The target is a DUF6968 domain-containing protein from Streptomyces, possibly one domain of it: MTGGSVVDIQLGEVIAHRDVVADRKDGSSFPVAVRLWAPRRDSDPAGDWVCPCRLDGLGESRVWMIHGIDAVQALQLAFVCLKGQLAAVAEEEGLTFTWLGESGLAPGDVLG

The starting binder is a nanobody: EVQLVESGGGLVQAGGSLRLSCVASGIGASLEFMAWYRQPPGNERDWVATIYETLAIPADSVKGRFTVSRDNAKNTLYLQMNSLEPEDTATYYCWDILRQIWGQGTLVTVSS

In silico complex, binder last:
Amino acid sequence: MTGGSVVDIQLGEVIAHRDVVADRKDGSSFPVAVRLWAPRRDSDPAGDWVCPCRLDGLGESRVWMIHGIDAVQALQLAFVCLKGQLAAVAEEEGLTFTWLGESGLAPGDVLG
Amino acid sequence: EVQLVESGGGLVQAGGSLRLSCVASGIGASLEFMAWYRQPPGNERDWVATIYETLAIPADSVKGRFTVSRDNAKNTLYLQMNSLEPEDTATYYCWDILRQIWGQGTLVTVSS
């Protein structure tokens, strides 16, 4: 299992985050938070590049360690992972999102 | 639910080649964002390669030797392993990144 307690201990500072609201079909709402950490090597000095990221509010929160060929690619794929997870849960549970006062948003509207 | 089953492992001489398969089944099965990991005897799982759509990203330790590919018509992910070394001996797992589902693994033994 990638991600877990060992990674959480050494993540450092969040470099980007976004809070949105998930809206259910029954009219109830709850907060969802997206966080990313700086891409880094997963071991010193010869490790592979990873970008840690996390999605809170949609079931069990956990950190994903998203690999890439370099820091830029790891970061790009971390966004892909986060958008994909939002999309999967939104479809399964019938969610839309509210961000900056705009409702009815899809995952791509809230994460680019 | 989605299930992943790896196959194609076996005993091979150093310098040889093997192709592993990971067949996805179940409602909603998709191979859009997948990874291969391996677990050497007595060690933790190590990242081998990731595939996202047409983009394949190998770990440094297997770059140039291993190739990831996908046949969407058969819902099958492949790992072509060339120039095998004894250090490649491990149980190989496929992992669905978005659904966080692991296969049961297939053993590869590389003899010197």

The target's site combines a helical face, from Q73 to E91, with a strand from R62 to H67 and nearby loops. The binder's F33 (CDR1) rests on target L77, V80 and C81, and its Y52 (CDR2) on L77 and V80. Binder I57 (CDR2) lies against G68, I69 and Q73, and framework W47 against D48 and H67. From CDR3, L98 meets the target's C81 and G84, and Q100 meets W64. Residues are numbered sequentially along each chain, not by an antibody scheme.

All structures and changes in binding described here are computed, and none has been checked by experiment. Each round mutates the binder and is judged against the best design so far.

Round 1 tries F33R+Y52W, and the modelled interaction gets much weaker. The original rings both cover the target's L77 and V80, and the variant has no reliable placement. A charge on this nonpolar surface or a bulkier ring beside it could be responsible.

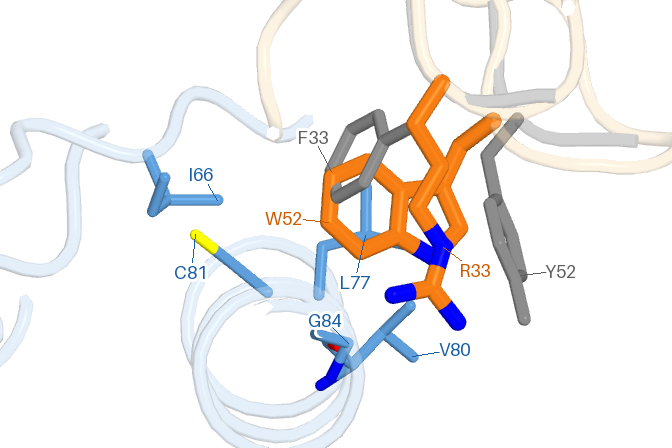
F33R+Y52W laid onto the earlier design's pose near target L77, V80 and C81, with old side chains gray, new ones orange and target residues blue. Here and below, any dashes link polar atoms that lie close in one sampled model; the discussion ignores those that don't recur across predictions.

In round 2, L98D brings a large predicted loss. Leucine sits against target C81 and G84, whereas aspartate leaves the binding mode uncertain. A carboxylate is costly to strip of water, and these residues probably offer little in return.

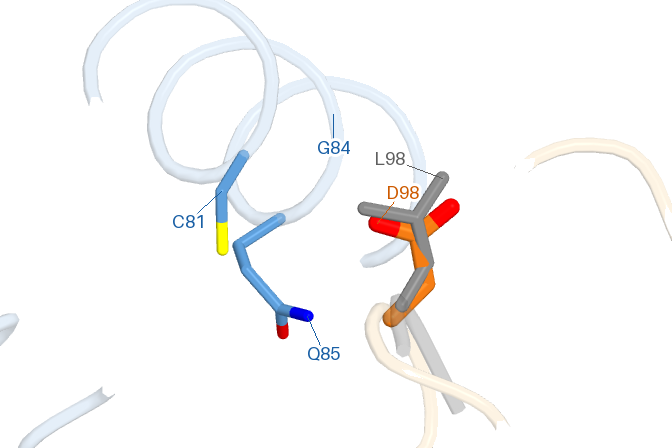
L98D beside target C81, G84 and Q85.

Round 3, A59L+L98F, is predicted to be harmful. A59 in CDR2 only grazes the target's D48, while L98 lies on the helix. Both side chains grow, but without a dependable model of the complex, their effects cannot be separated here.

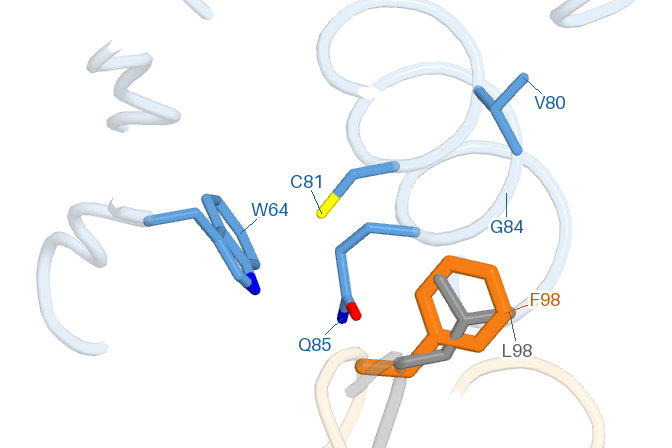
L98F with target W64, V80, C81, G84 and Q85.

With Y52L in round 4, the modelled interaction weakens sharply. The tyrosine's contacts with target L77 and V80 give way to an uncertain pose. Leucine is hydrophobic too, so the shape or reach of the ring seems to matter.

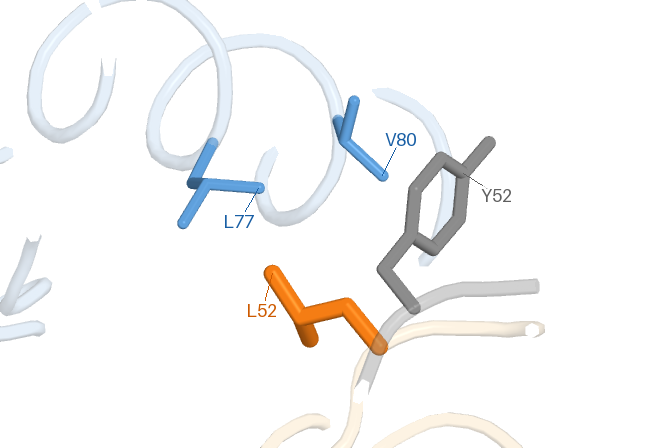
Y52L next to target L77 and V80.

Round 5 combines Y52A+L98Q for a predicted loss. One mutation removes the ring from target L77 and V80, and the other brings a polar amide to where leucine meets C81 and G84. Either might thin the nonpolar contact, though the new arrangement is unresolved.

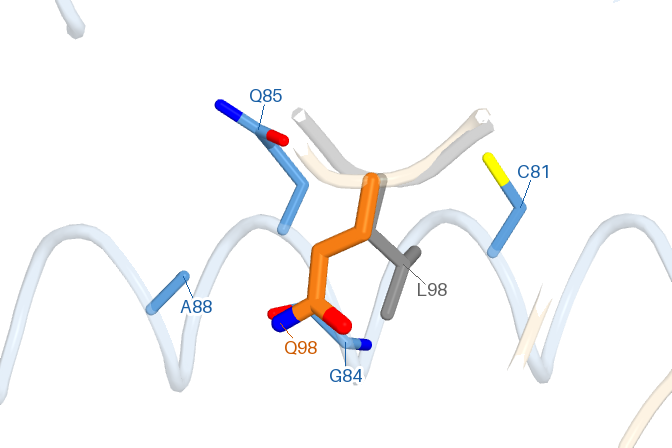
L98Q near target C81, G84, Q85 and A88, overlaid on the earlier design's pose.

F33Y, in round 6, makes the modelled interaction weaker. Tyrosine adds only a hydroxyl to the ring on target L77, V80 and C81, yet the binder no longer docks convincingly. That patch may have neither room nor a hydrogen-bond partner for it.

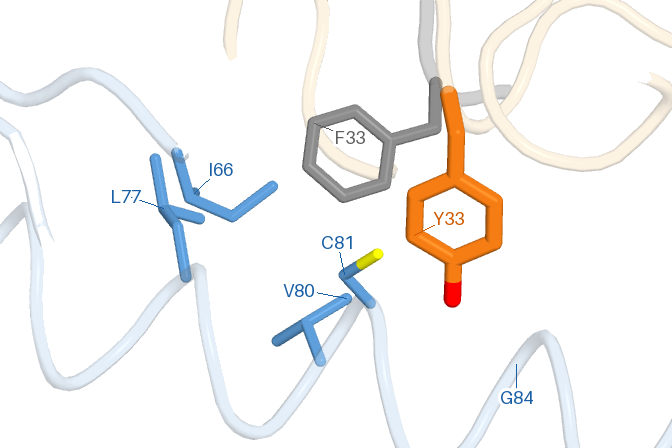
F33Y superimposed on the earlier design's pose, with target I66, L77, V80, C81 and G84.

Round 7 pairs L55K+A59M and is predicted to be harmful. These CDR2 residues start out just brushing target Q73 and D48, respectively. Such light contacts do not explain the loss, and the variant yields no trustworthy pose.

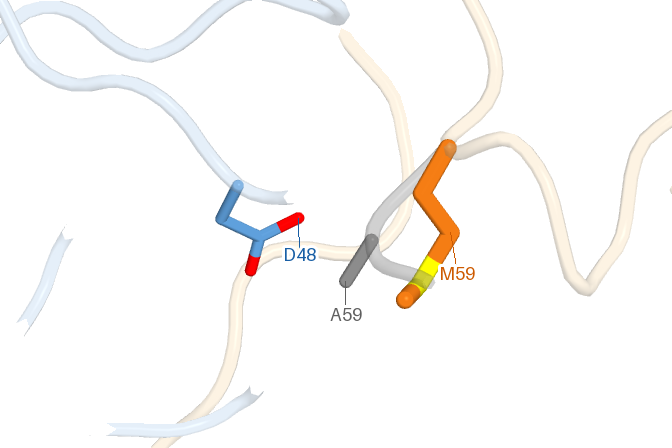
A59M beside target D48.

For F33S in round 8, the prediction is a loss. Serine is small and polar, so it presumably leaves bare the target's L77, V80 and C81, which phenylalanine covers. Where the binder then sits is unclear.

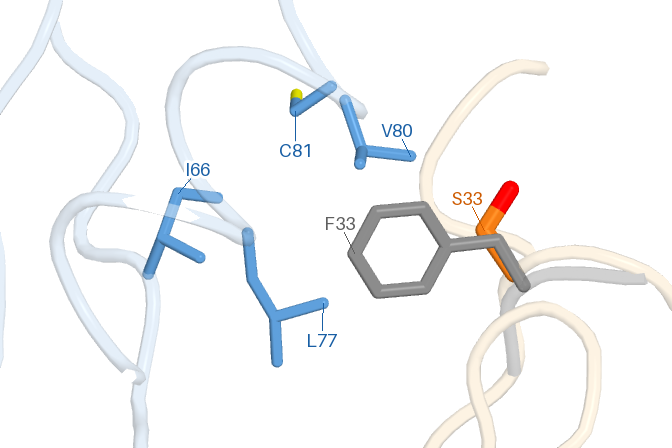
F33S placed on the earlier design's pose, facing target I66, L77, V80 and C81.

Round 9 introduces G28N+L98F, and the modelled interaction gets stronger. Position 28 in CDR1 has no lasting target contact before or after. F98 meets target C81 and G84 as leucine does, and its flat ring may fit well over the glycine, which has no side chain in the way. Neither mutation is tested alone, so the credit stays with the pair. Both are carried forward in the best design so far.

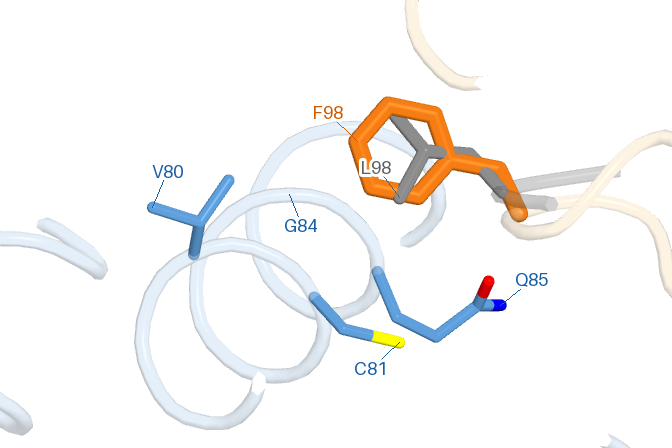
L98F against target V80, C81, G84 and Q85.

In round 10, F33I is predicted to be very harmful. The ring's contacts with target L77, V80 and C81 have no reliable replacement. Taken with the tyrosine and serine results, this suggests that the patch prefers a flat, wholly nonpolar ring to a branched or polar side chain.

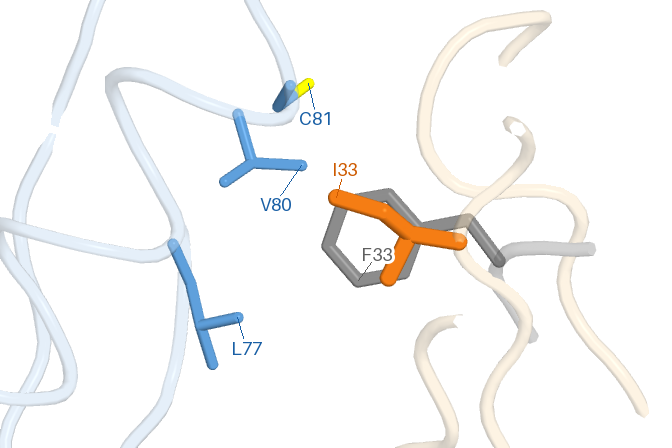
F33I near target L77, V80 and C81.

Round 11, Y52R+I57V, gives a large predicted loss. In the best design so far, Y52 touches target V80 and I57 touches Q73. The pair adds a charge at the first spot and shortens the side chain at the second, and the model settles on no clear complex.

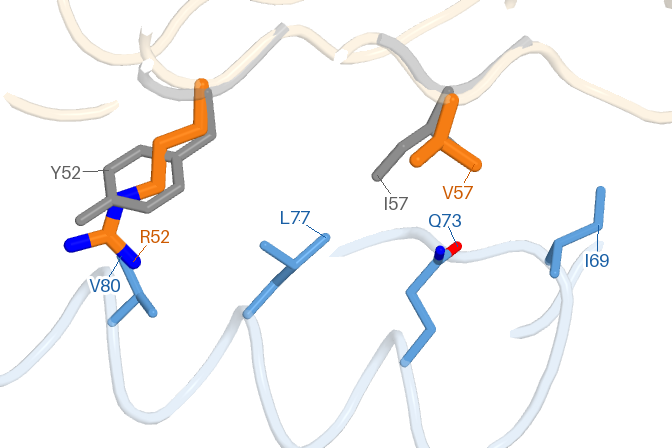
Y52R+I57V laid over the earlier design's pose, with target I69, Q73, L77 and V80.

W95H, in round 12, is predicted to be harmless, with no real gain either. This CDR3 tryptophan only skims the target's G3, and histidine makes no persistent contact, so there appears to be little to lose. The design keeps W95.

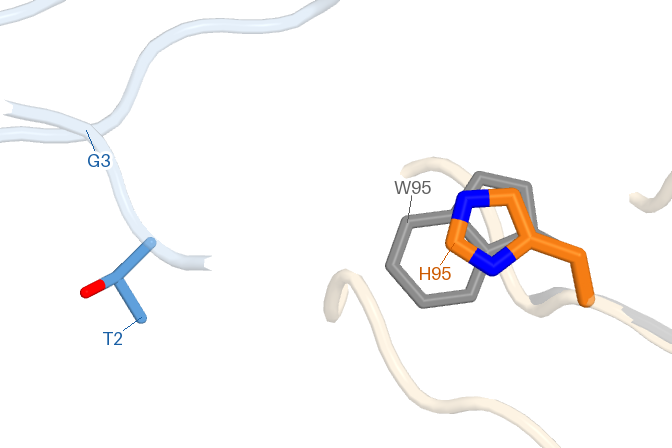
W95H near target T2 and G3.

Round 13 tests Q100W, which is predicted to be helpful. Glutamine lies against target R62 and W64 and hydrogen-bonds to the V63 backbone. Tryptophan gives up that bond but packs along R62, V63 and W64, and its broad ring plausibly covers the strand better.

Elsewhere, binder Y52 gains contact with L77, I57 with G68 and W95 with W64. Binder Y37 loses its hydrogen bond and packing with H67, and W47 leaves G68. Q100W joins the best design so far.

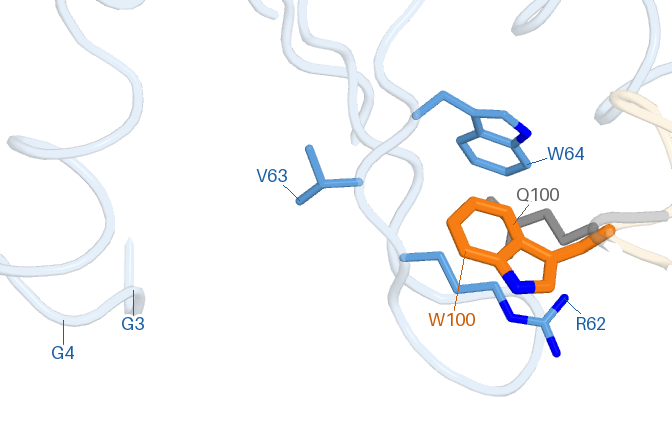
Q100W with target G3, G4, R62, V63 and W64.

With I57Y in round 14, the modelled interaction gets weaker. Tyrosine keeps isoleucine's contacts with target I69 and Q73 but loses G68. Binder Y37 regains its bond to H67 and W47 returns to G68, while binder D60 loses its backbone hydrogen bond to D48, along with the close approach of their like charges. The larger ring may be shifting how the binder sits.

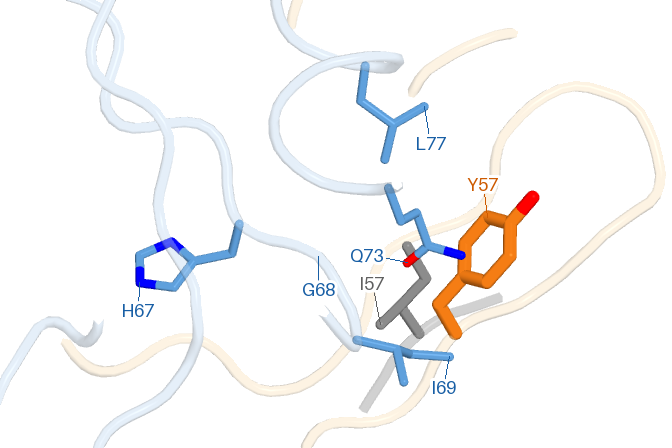
I57Y among target H67, G68, I69, Q73 and L77.

Round 15 takes Y52R alone, and the predicted loss is large. Tyrosine now rests on target L77 and V80, and arginine produces no credible pose. A flexible, charged side chain probably suits this surface poorly, which could also account for round 11 without involving I57V.

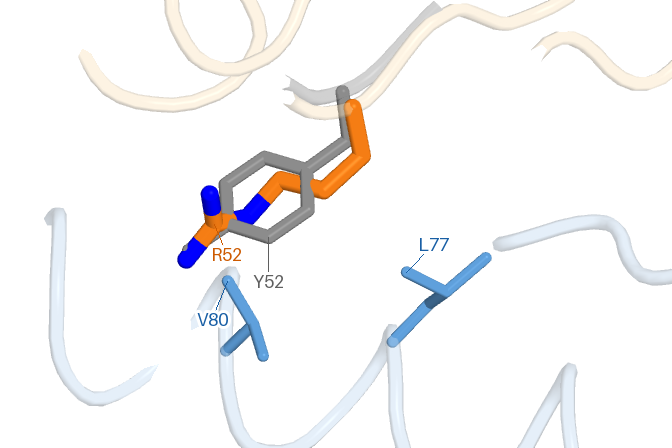
Y52R beside target L77 and V80.

I57F, in round 16, is predicted to be harmful. Phenylalanine retains target I69 and Q73 and reaches L77, and binder W100 picks up S5, but position 57 again leaves G68. Since both aromatic replacements do this, the likely problem is ring shape or bulk rather than tyrosine's hydroxyl.

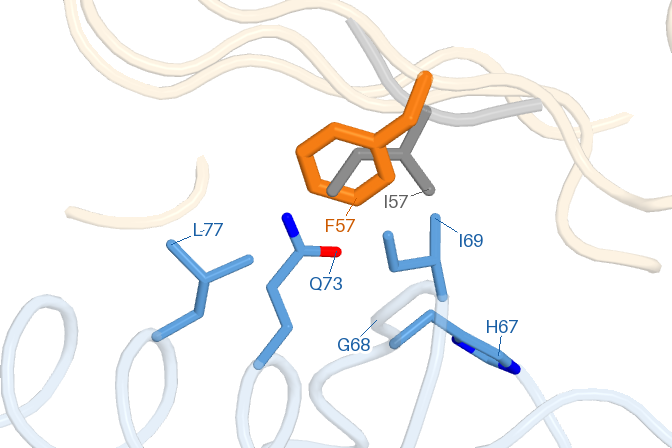
I57F among target H67, G68, I69, Q73 and L77.

In round 17, A59L makes the modelled interaction much weaker. Alanine grazes target D48, and leucine merely grazes D44 as well, while the neighboring binder D60 loses its backbone hydrogen bond to D48. Extra nonpolar bulk seems to disturb this acidic spot. That may also explain rounds 3 and 7, where position 59 likewise grows.

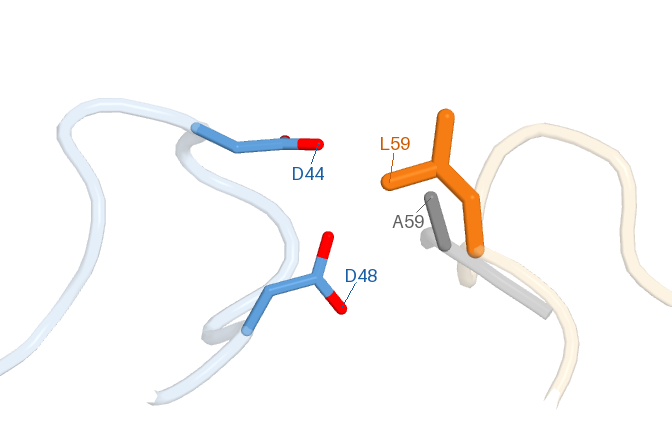
A59L next to target D44 and D48.

Round 18 tries I97L in CDR3, for a large predicted gain. Both isomers pack against target C81, but the residue's backbone hydrogen bond moves from W64 on the strand to Q85 on the helix. Binder N28 now hydrogen-bonds to E91 and W100 reaches Q85, while Y52 lets go of L77 and W100 of V63. Moving the side chain's branch away from the backbone may let the loop settle more closely along the helix. The mutation is kept.

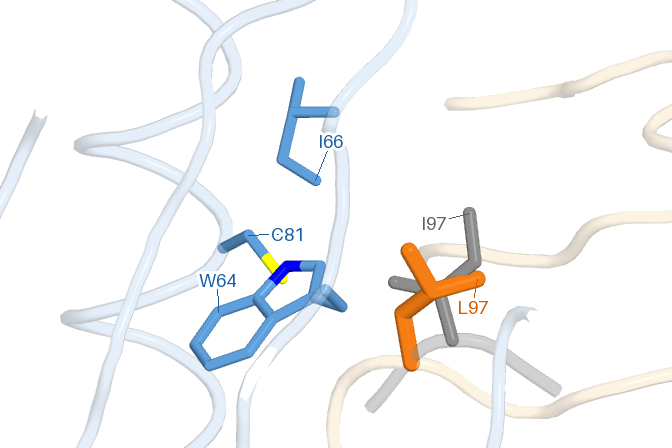
I97L with target W64, I66 and C81.

The best design overall carries G28N+I97L+L98F+Q100W. It has a confidently modelled interface and is predicted to bind much more strongly than the starting nanobody.

Its sequence is: EVQLVESGGGLVQAGGSLRLSCVASGINASLEFMAWYRQPPGNERDWVATIYETLAIPADSVKGRFTVSRDNAKNTLYLQMNSLEPEDTATYYCWDLFRWIWGQGTLVTVSS

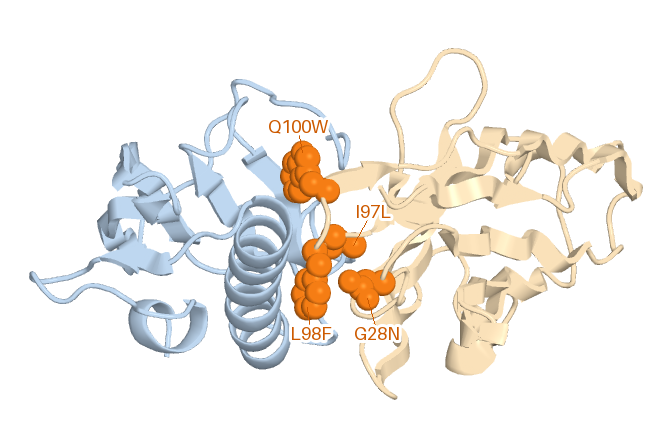
The final complex, with the target pale blue, the binder pale orange and the side chains that differ from the start as orange spheres.

The predictions favor a binder that covers the target's helix at L77, V80, C81 and G84 with well-fitted nonpolar side chains. That means phenylalanine at binder position 33, tyrosine at 52 and leucine at 97, with phenylalanine at 98, although its support comes only in combination with N28. On the adjacent strand they favor a broad tryptophan at 100, against target R62 and W64. Around this core, I57 sits at target G68, W47 lies on D48 and H67, and a small alanine at 59 appears to leave room for D60's backbone bond to D48. Hydrogen bonds from N28 to target E91 and from the L97 backbone to Q85 complete the modelled interface.

The predictions disfavor charge at binder positions 52 and 98, polar or branched replacements at 33, aromatic rings at 57 and added bulk at 59. Hydrophobicity alone is not enough for this target, since even similar nonpolar side chains give very different computed results when their shapes differ.